User: The target is a CENP-V/GFA domain-containing protein from Sphingomonadales.

Target sequence: MKEVAGRPVNGSCLCGAFHFQVLGTLDNVRLCHCDLCRRGNGSAFSANCRVPRSGFTVLKDAGTLRRYESSPGAWRVFCGQCGSPAYSEVENDPDHIRIRLGTLEREASAKIVAHVWVGSKAAWDLIEDSLPCFQEAADPPMEARQC

Starting nanobody: EVQLQASGGGLVQAGGSLRLSCAASGRTSSSLAMAWFRQAPGKEREFVTAISVPYGSPSYTDSVKGRFTISRDNAKNTVYLEMNSLKPEDTAVYYCATNDGGNGGGYKRPEGYKYWGQGTQVTVSS

A model of the two together, with the target as the first chain:
């Protein structure tokens, strides 16, 4: 299937109980190395994209979605059946969600723009790309640092 | 290394108000949350409130919701706790804490925090 700009991108959890679509471009993907992202995903980092909630549609009622408040006012939503991380919600940013790109169909088009929270990067992980690295979040603008 | 200095405690009558401050210095770039815990005599240290460093969102234990407000001044690396409608059961030593992003343990448990300030005593008389 050929992806066209503006067409929905499909995603699901590992077991398939939860399906969704995201409308819009995934052009600001961040690789987050903070402790919460590493532990929450069981990985070296989390690939996240902040998208408007209005462009996010649940296609299949998971019934099994669970939420964990991993920091004050920040909720990690995951499938309670298979454990797949799906997205996060932030109380102070209610009109957006942060999609875990691992849930997206393989063919989804996305642009990774930065590594963030690299001060918390796992020692066994190695960054070998040329993307900018930020010690904390890159929202608002911050001076990039070499990795 | 992060150093935390808590201040603002004191003696106040029930129904009164106090404002606590916690100034952070040193390497705070990895902190994900700043929190207040309290410990009454003979009791374990308990969670009171925390604020998300990246997002500024607060969380409160049930017994202080609506009475306490946490805020953060990012420019000064200082966290404040406004305590209103104080009750005798709020009497405790109040500790501020922050993590360095590597501890685990969650944000509502003392194990989730690596750096701790000196306590400041809050006493609420009936």
């Amino acid at each position: 299937m050929k992806e066209v700009a503006g067409r929905p991108v499909n995603g699901s959890c590992l077991c398939g109980a939860f399906h969704f679509q995201v409308l819009g471009t995934l052009d600001n993907v961040r690789l987050c190395h903070c402790d919460l992202c590493r532990r929450g995903n069981g990985s070296a980092f989390s690939a996240n994209c902040r998208v408007p909630r209005s462009g996010f549609t649940v296609l299949k009622d998971a019934g099994t979605l669970r939420r964990y408040e991993s920091s004050p006012g920040a909720w990690r939503v995951f499938c309670g059946q298979c454990g797949s991380p799906a997205y996060s919600e932030v109380e102070n940013d209610p009109d957006h969600i942060r999609i875990r790109l691992g849930t997206l169909e393989r063919e989804a088009s996305a642009k990774i723009v930065a590594h963030v929270w690299v001060g918390s990067k796992a020692a066994w992980d190695l960054i070998e790309d040329s993307l900018p690295c930020f010690q904390e979040a890159a929202d608002p603008p911050m001076e990039a640092r070499q990795c | 290394e992060v150093q935390l200095q808590a201040s603002g405690g004191g003696l106040v009558q029930a129904g009164g108000s106090l404002r606590l401050s916690c100034a952070a210095s040193g390497r705070t770039s990895s902190s994900l949350a700043m929190a207040w815990f309290r410990q009454a005599p003979g009791k374990e240290r308990e969670f009171v409130t925390a604020i998300s460093v990246p997002y500024g969102s607060p969380s409160y234990t049930d017994s202080v919701k609506g009475r306490f407000t946490i805020s953060r001044d990012n420019a000064k690396n200082t966290v404040y706790l406004e305590m209103n409608s104080l009750k005798p059961e709020d009497t405790a030593v109040y500790y501020c804490a922050t993590n360095d992003g590597g501890n685990g343990g969650g944000y509502k448990r003392p194990e989730g925090y690596k750096y701790w300030g000196q306590g400041t005593q809050v006493t609420v008389s009936s």

Reply: All structures and outcomes here are computed predictions, judged at the binding interface rather than measured.

User: Numbering sequentially along each chain, the first mutant changes the binder's Gly101 to His and Tyr107 to Val, both in CDR3. Gly101 grazes the target's Asp35 and Arg38; Tyr107 hydrogen-bonds to its Glu69 and lies against Glu69, Ser71 and Pro72. Does this improve or spoil predicted binding?

Reply: It tends to spoil it. No reliable pose emerges, and neither change can be singled out.

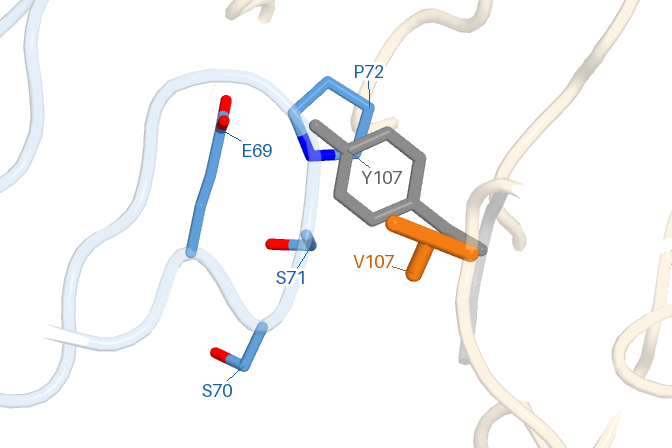
Tyr107 to Val by target Glu69 to Pro72, with the old side chain gray, the new orange and target residues blue. These views use one predicted model apiece and draw its polar contacts as dashes; the text goes by what most predictions agree on, which may be fewer bonds.

User: The binder's Ser29, in CDR1, brushes target Trp117 and Gln135, and Ala50, in CDR2, brushes target Pro72. With Ser29 to Gly and Ala50 to Pro, would it lose grip?

Reply: Yes, its predicted grip loosens greatly, leaving no dependable pose. Such faint contacts explain little, though either change could disturb the backbone.

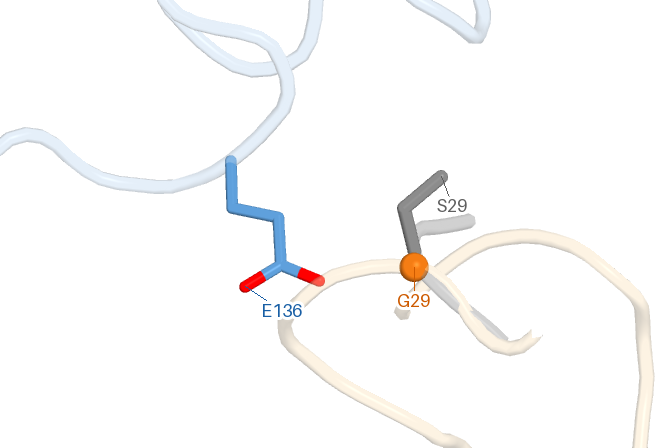
Ser29 to Gly near target Glu136.

User: The binder's Tyr55, in CDR2, rests on target Ala74 and Val90, its backbone hydrogen-bonding to Asn92. Tell me whether Tyr55 to Phe, with Tyr107 to Ser, affects binding.

Reply: It seems to: predicted binding weakens sharply, and the pose is uncertain. Phe keeps a ring while Ser does not, making position 107 the likelier cause.

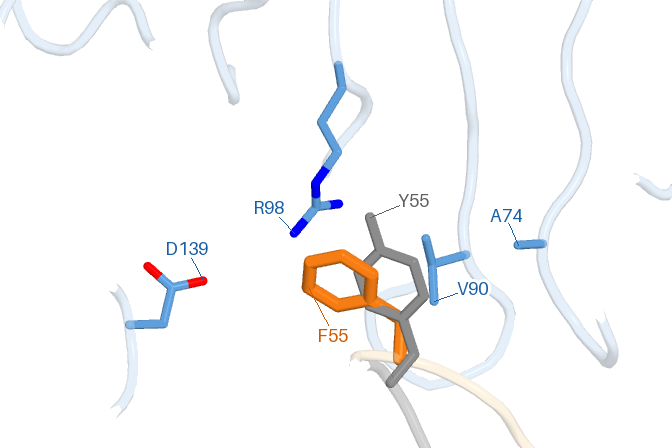
Tyr55 to Phe near target Ala74, Val90 and Arg98.

User: The binder's Pro54 sits against target Trp117, and Gly102 skims target Asp35 and Arg39. Is binding enhanced by Pro54 to Met with Gly102 to Trp?

Reply: Yes, predicted binding is enhanced, and this becomes the parent. Met54 keeps Trp117 and reaches the target's Cys34, which the binder's Leu32 releases. Trp102 covers the target's helical Asp35, Leu36 and Arg39, with a backbone hydrogen bond to Asp35. Its broad ring plausibly buries surface that glycine leaves exposed, but either change may contribute.

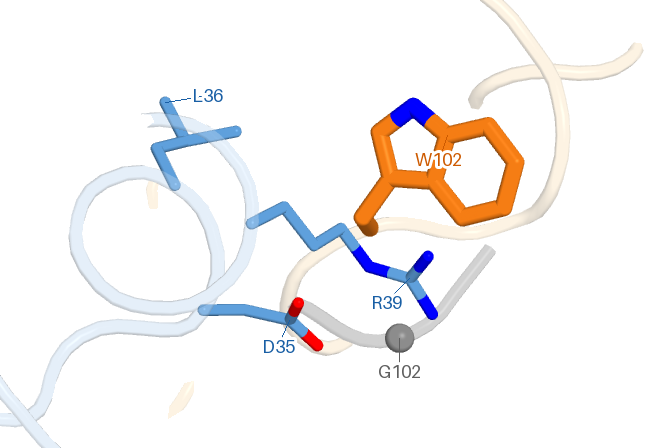
Gly102 to Trp against target Asp35, Leu36 and Arg39.

User: The binder's Ser52 and Tyr107 both contact target Pro72. Would Ser52 to Leu with Tyr107 to Val disrupt binding?

Reply: Yes, modelled binding is badly disrupted, with no trustworthy pose. Leu may crowd Pro72, and Val may be too short to replace the ring.

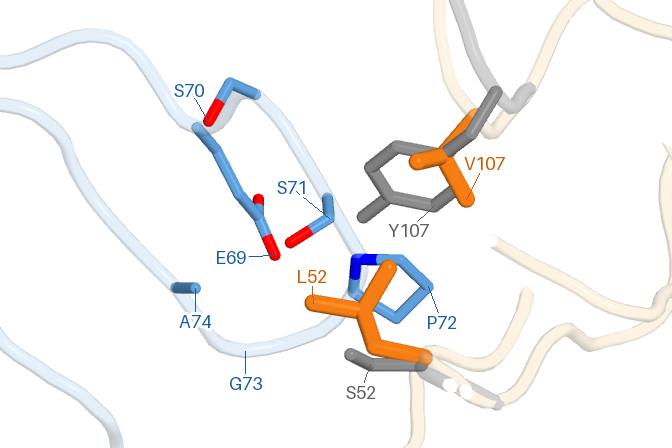
Ser52 to Leu and Tyr107 to Val around target Glu69 to Ala74.

User: The binder's Thr28 just reaches target Glu136, and Gly101 just reaches Asp35. Do Thr28 to Arg and Gly101 to Ser improve or spoil binding?

Reply: Neither, in the prediction, so the parent stays. Arg28 finds no steady partner, and Ser101 still only grazes Asp35. Nearby, the binder's Ser30 gains target Trp117, while Leu32 stops packing against Leu36 and Trp102 against Asp35. Both changed positions look peripheral.

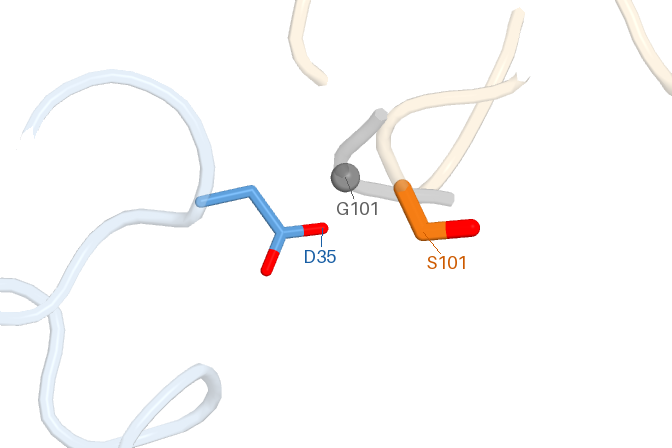
Gly101 to Ser beside target Asp35.

User: In this parent, the binder's Tyr55 contacts target Ala74, Val90 and Arg98, with its backbone bond to Asn92. Would Tyr55 to Pro loosen the grip?

Reply: Yes, the predicted grip loosens greatly. Pro55 keeps only Val90. The binder's Ser57 rearranges its hydrogen bonds, and Leu32 leaves target Trp117. Proline lacks both the ring's reach and a backbone NH, which probably costs the packing and the Asn92 bond.

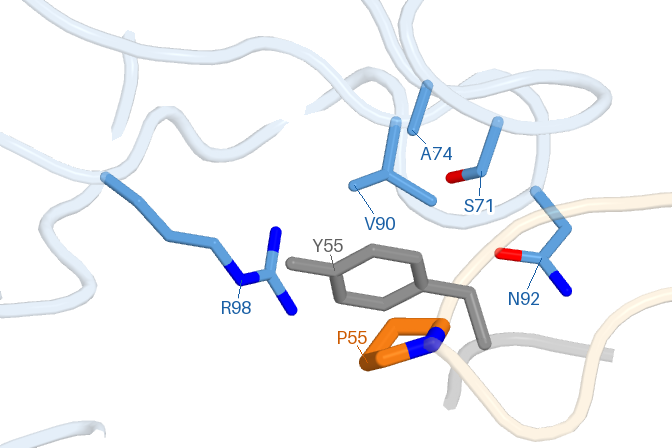
Tyr55 to Pro near target Ala74, Val90, Asn92 and Arg98.

User: Tell me whether Tyr55 to Gln, starting from those same contacts, affects binding.

Reply: It seems to: predicted binding weakens, though less than with proline. Gln55 retains the target's Val90 and Asn92 but loses Ala74 and Arg98. The backbone bond apparently cannot substitute for a ring's coverage.

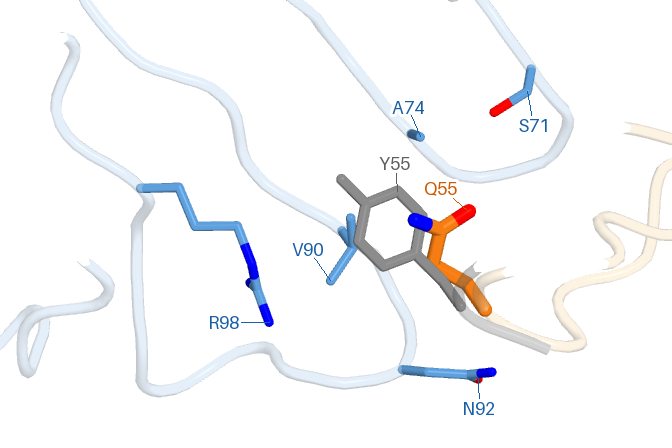
Tyr55 to Gln near target Ala74, Val90, Asn92 and Arg98.

User: The binder's Ser29 brushes target Trp117, Gln135 and Glu136, and Tyr107 still lies along Glu69, Ser71 and Pro72. Is binding enhanced by Ser29 to Tyr with Tyr107 to Arg?

Reply: No, predicted binding is much diminished. Tyr29 meets the target's Gly119 and forms a backbone hydrogen bond with Ser120. Arg107 hydrogen-bonds to target Tyr68 and touches Ser70, but abandons the ring's contacts, with no salt bridge to Glu69. Those losses, and the binder's Leu32 leaving Trp117, may outweigh the gains.

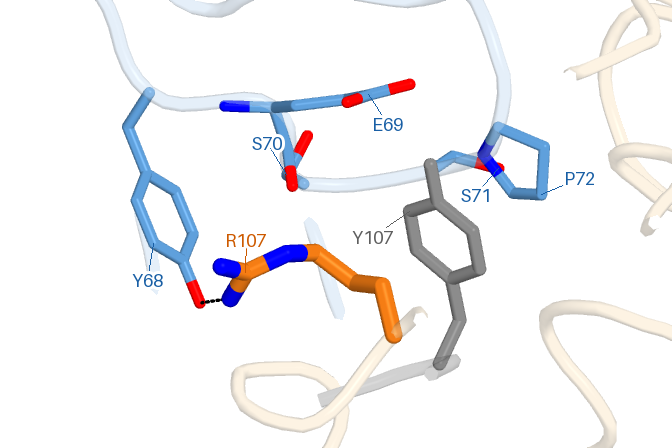
Tyr107 to Arg along target Tyr68 to Pro72.

User: Would Tyr107 to Phe alone, removing the binder's hydroxyl and its hydrogen bond to target Glu69, disrupt binding?

Reply: No, it enhances predicted binding and becomes the parent. Phe107 lies along the target strand from Glu69 to Pro72. The binder's Ser59 now hydrogen-bonds to Glu69, Lys108 forms a salt bridge with it, and Ala33 meets Pro72. The ring seems to be what matters, and dropping the hydroxyl may free Glu69 for other partners.

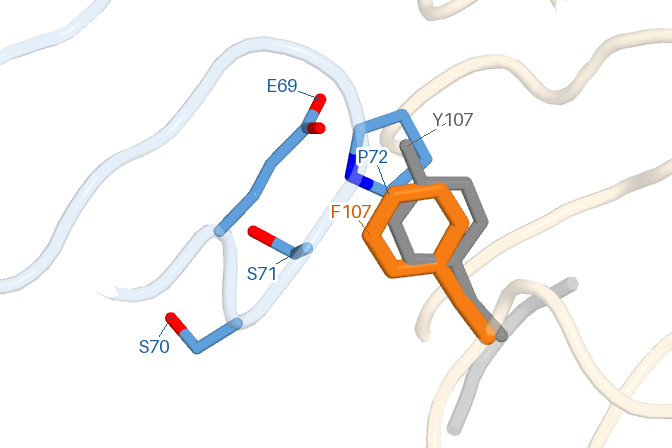
Tyr107 to Phe along target Glu69 to Pro72.

User: The binder's Ser52 nestles against target Pro72. Does Ser52 to Thr improve or spoil binding?

Reply: It spoils predicted binding severely. Thr52 still touches Pro72, and the binder's Trp102 gains target Leu36, but Ser57 loses its hydrogen bond to the Pro72 backbone and Tyr55 loses Ala74. One extra methyl may displace CDR2, consistent with the earlier Leu mutant.

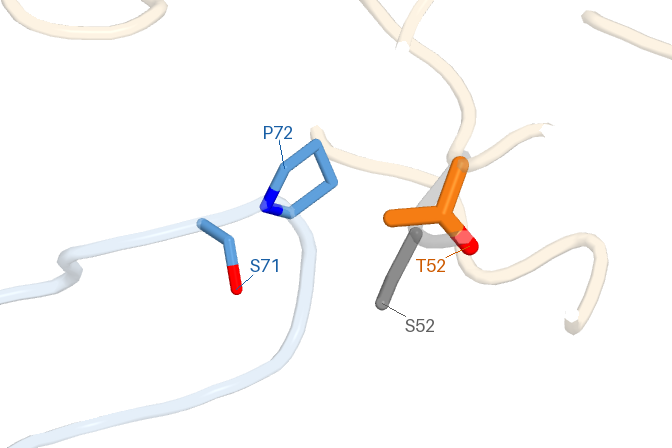
Ser52 to Thr beside target Ser71 and Pro72.

User: The binder's Leu32 leans on target Leu36 and Trp117. Would Leu32 to Asp loosen the grip?

Reply: No, the predicted grip stays about the same, and the parent is kept. Asp32 merely grazes the target's Leu36 and Ser71, while the binder's Gly56 gains a backbone hydrogen bond to Asn92. That may compensate, or the leucine may contribute little.

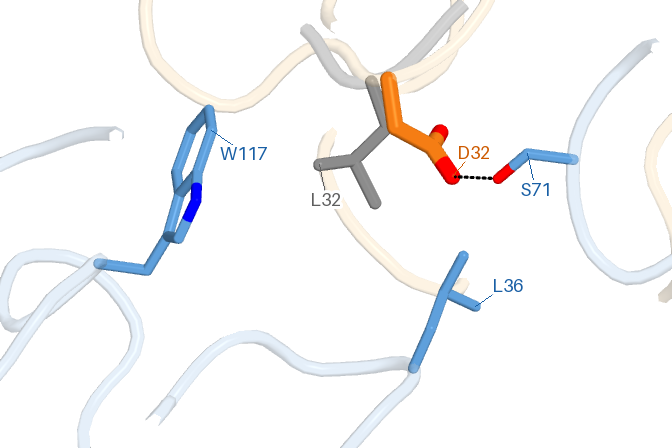
Leu32 to Asp near target Leu36, Ser71 and Trp117.

User: The binder's Ser29 skims target Trp117 and Glu136, and Phe107 covers Glu69 to Pro72. Tell me whether Ser29 to Asp with Phe107 to Gly affects binding.

Reply: It seems to: predicted binding weakens greatly, and the pose shifts. Gly107 has no lasting contact, and Asp29 only brushes target Gly119 and Ser120. CDR2 gains some contacts, but the binder's Tyr55 and Trp102 lose their backbone bonds to the target. Removing the ring is the likelier cause, though it is not isolated.

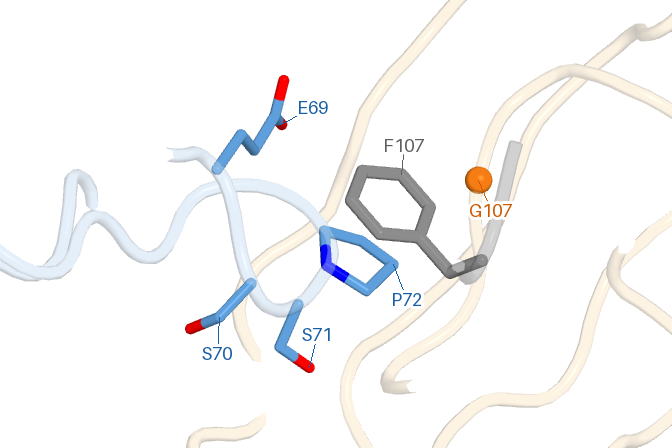
Phe107 to Gly along target Glu69 to Pro72.

User: The binder's Tyr55 now touches target Ala74 and Val90 and bonds to Asn92. Is binding enhanced by Tyr55 to Phe alone?

Reply: No, predicted binding is essentially unaltered, so Tyr stays. Phe55 keeps all those contacts. The hydroxyl looks dispensable, which further implicates Ser107 in the earlier paired mutant.

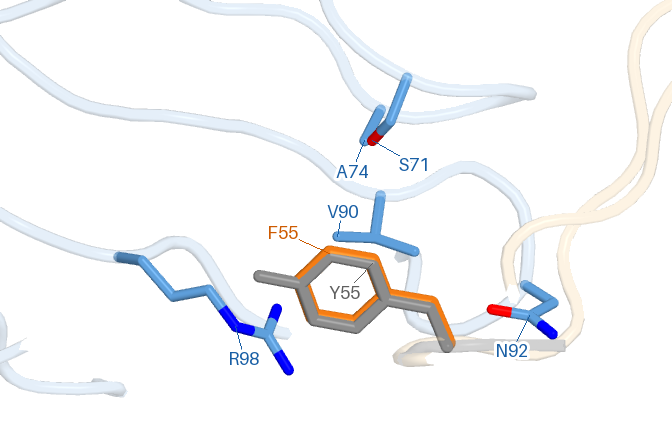
Tyr55 to Phe near target Ala74, Val90 and Asn92.

User: The binder's Ser30 has no steady target contact, and Gly106 grazes target Tyr68. Would Ser30 to Gln with Gly106 to Asp disrupt binding?

Reply: No, the pair enhances predicted binding and is carried forward. Gln30 hydrogen-bonds to the target's Gly119 backbone, and Asp106 to its Tyr68. Longer polar side chains probably reach partners that were too distant, though their contributions cannot be separated.

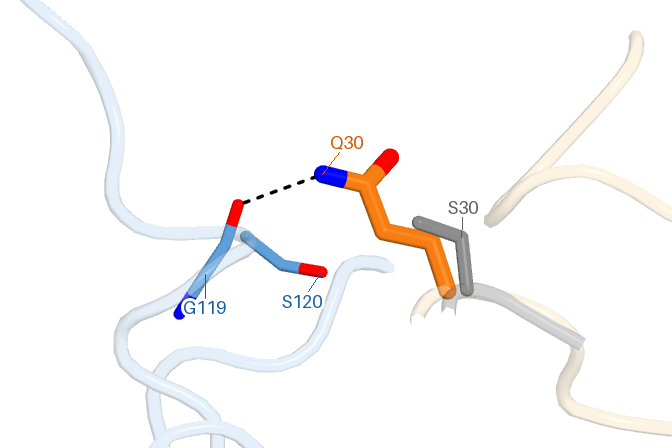
Ser30 to Gln near target Gly119 and Ser120.

User: Which design is best overall, and what does this target want?

Reply: That last mutant, with Ser30 to Gln, Pro54 to Met, Gly102 to Trp, Gly106 to Asp and Tyr107 to Phe. It has a confidently modelled interface and is predicted to bind far better than the start.

Final sequence: EVQLQASGGGLVQAGGSLRLSCAASGRTSQSLAMAWFRQAPGKEREFVTAISVMYGSPSYTDSVKGRFTISRDNAKNTVYLEMNSLKPEDTAVYYCATNDGWNGGDFKRPEGYKYWGQGTQVTVSS

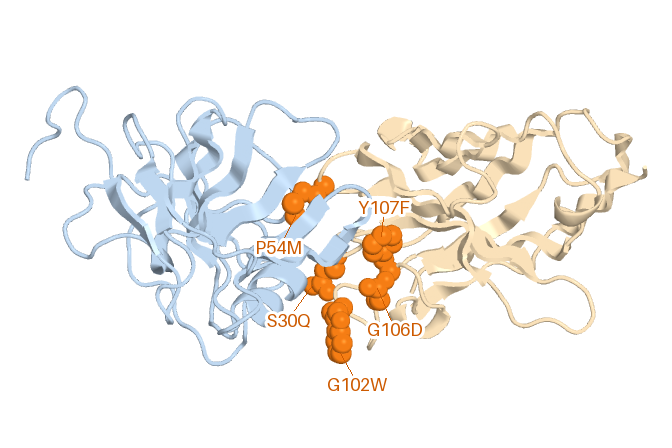
The final complex, with the target pale blue, the binder pale orange and changed side chains as orange spheres.

The predictions favor aromatic rings at two binder positions: 107, preferably Phe, along the target's Glu69 to Pro72, and 55, Tyr or Phe, on its Ala74 and Val90 with a backbone bond to Asn92. Binder position 52 is best kept as a small Ser against target Pro72, with Ser59 and Lys108 engaging Glu69.

They also favor, as pairs, the binder's Met54 and Trp102 on the target's Trp117 and Asp35 helix, and its polar Gln30 and Asp106 reaching Gly119 and Tyr68. Binder positions 28 and 32 appear more tolerant. Avoid losing either ring, enlarging position 52, or repeating the pairing of Gly29 with Pro50.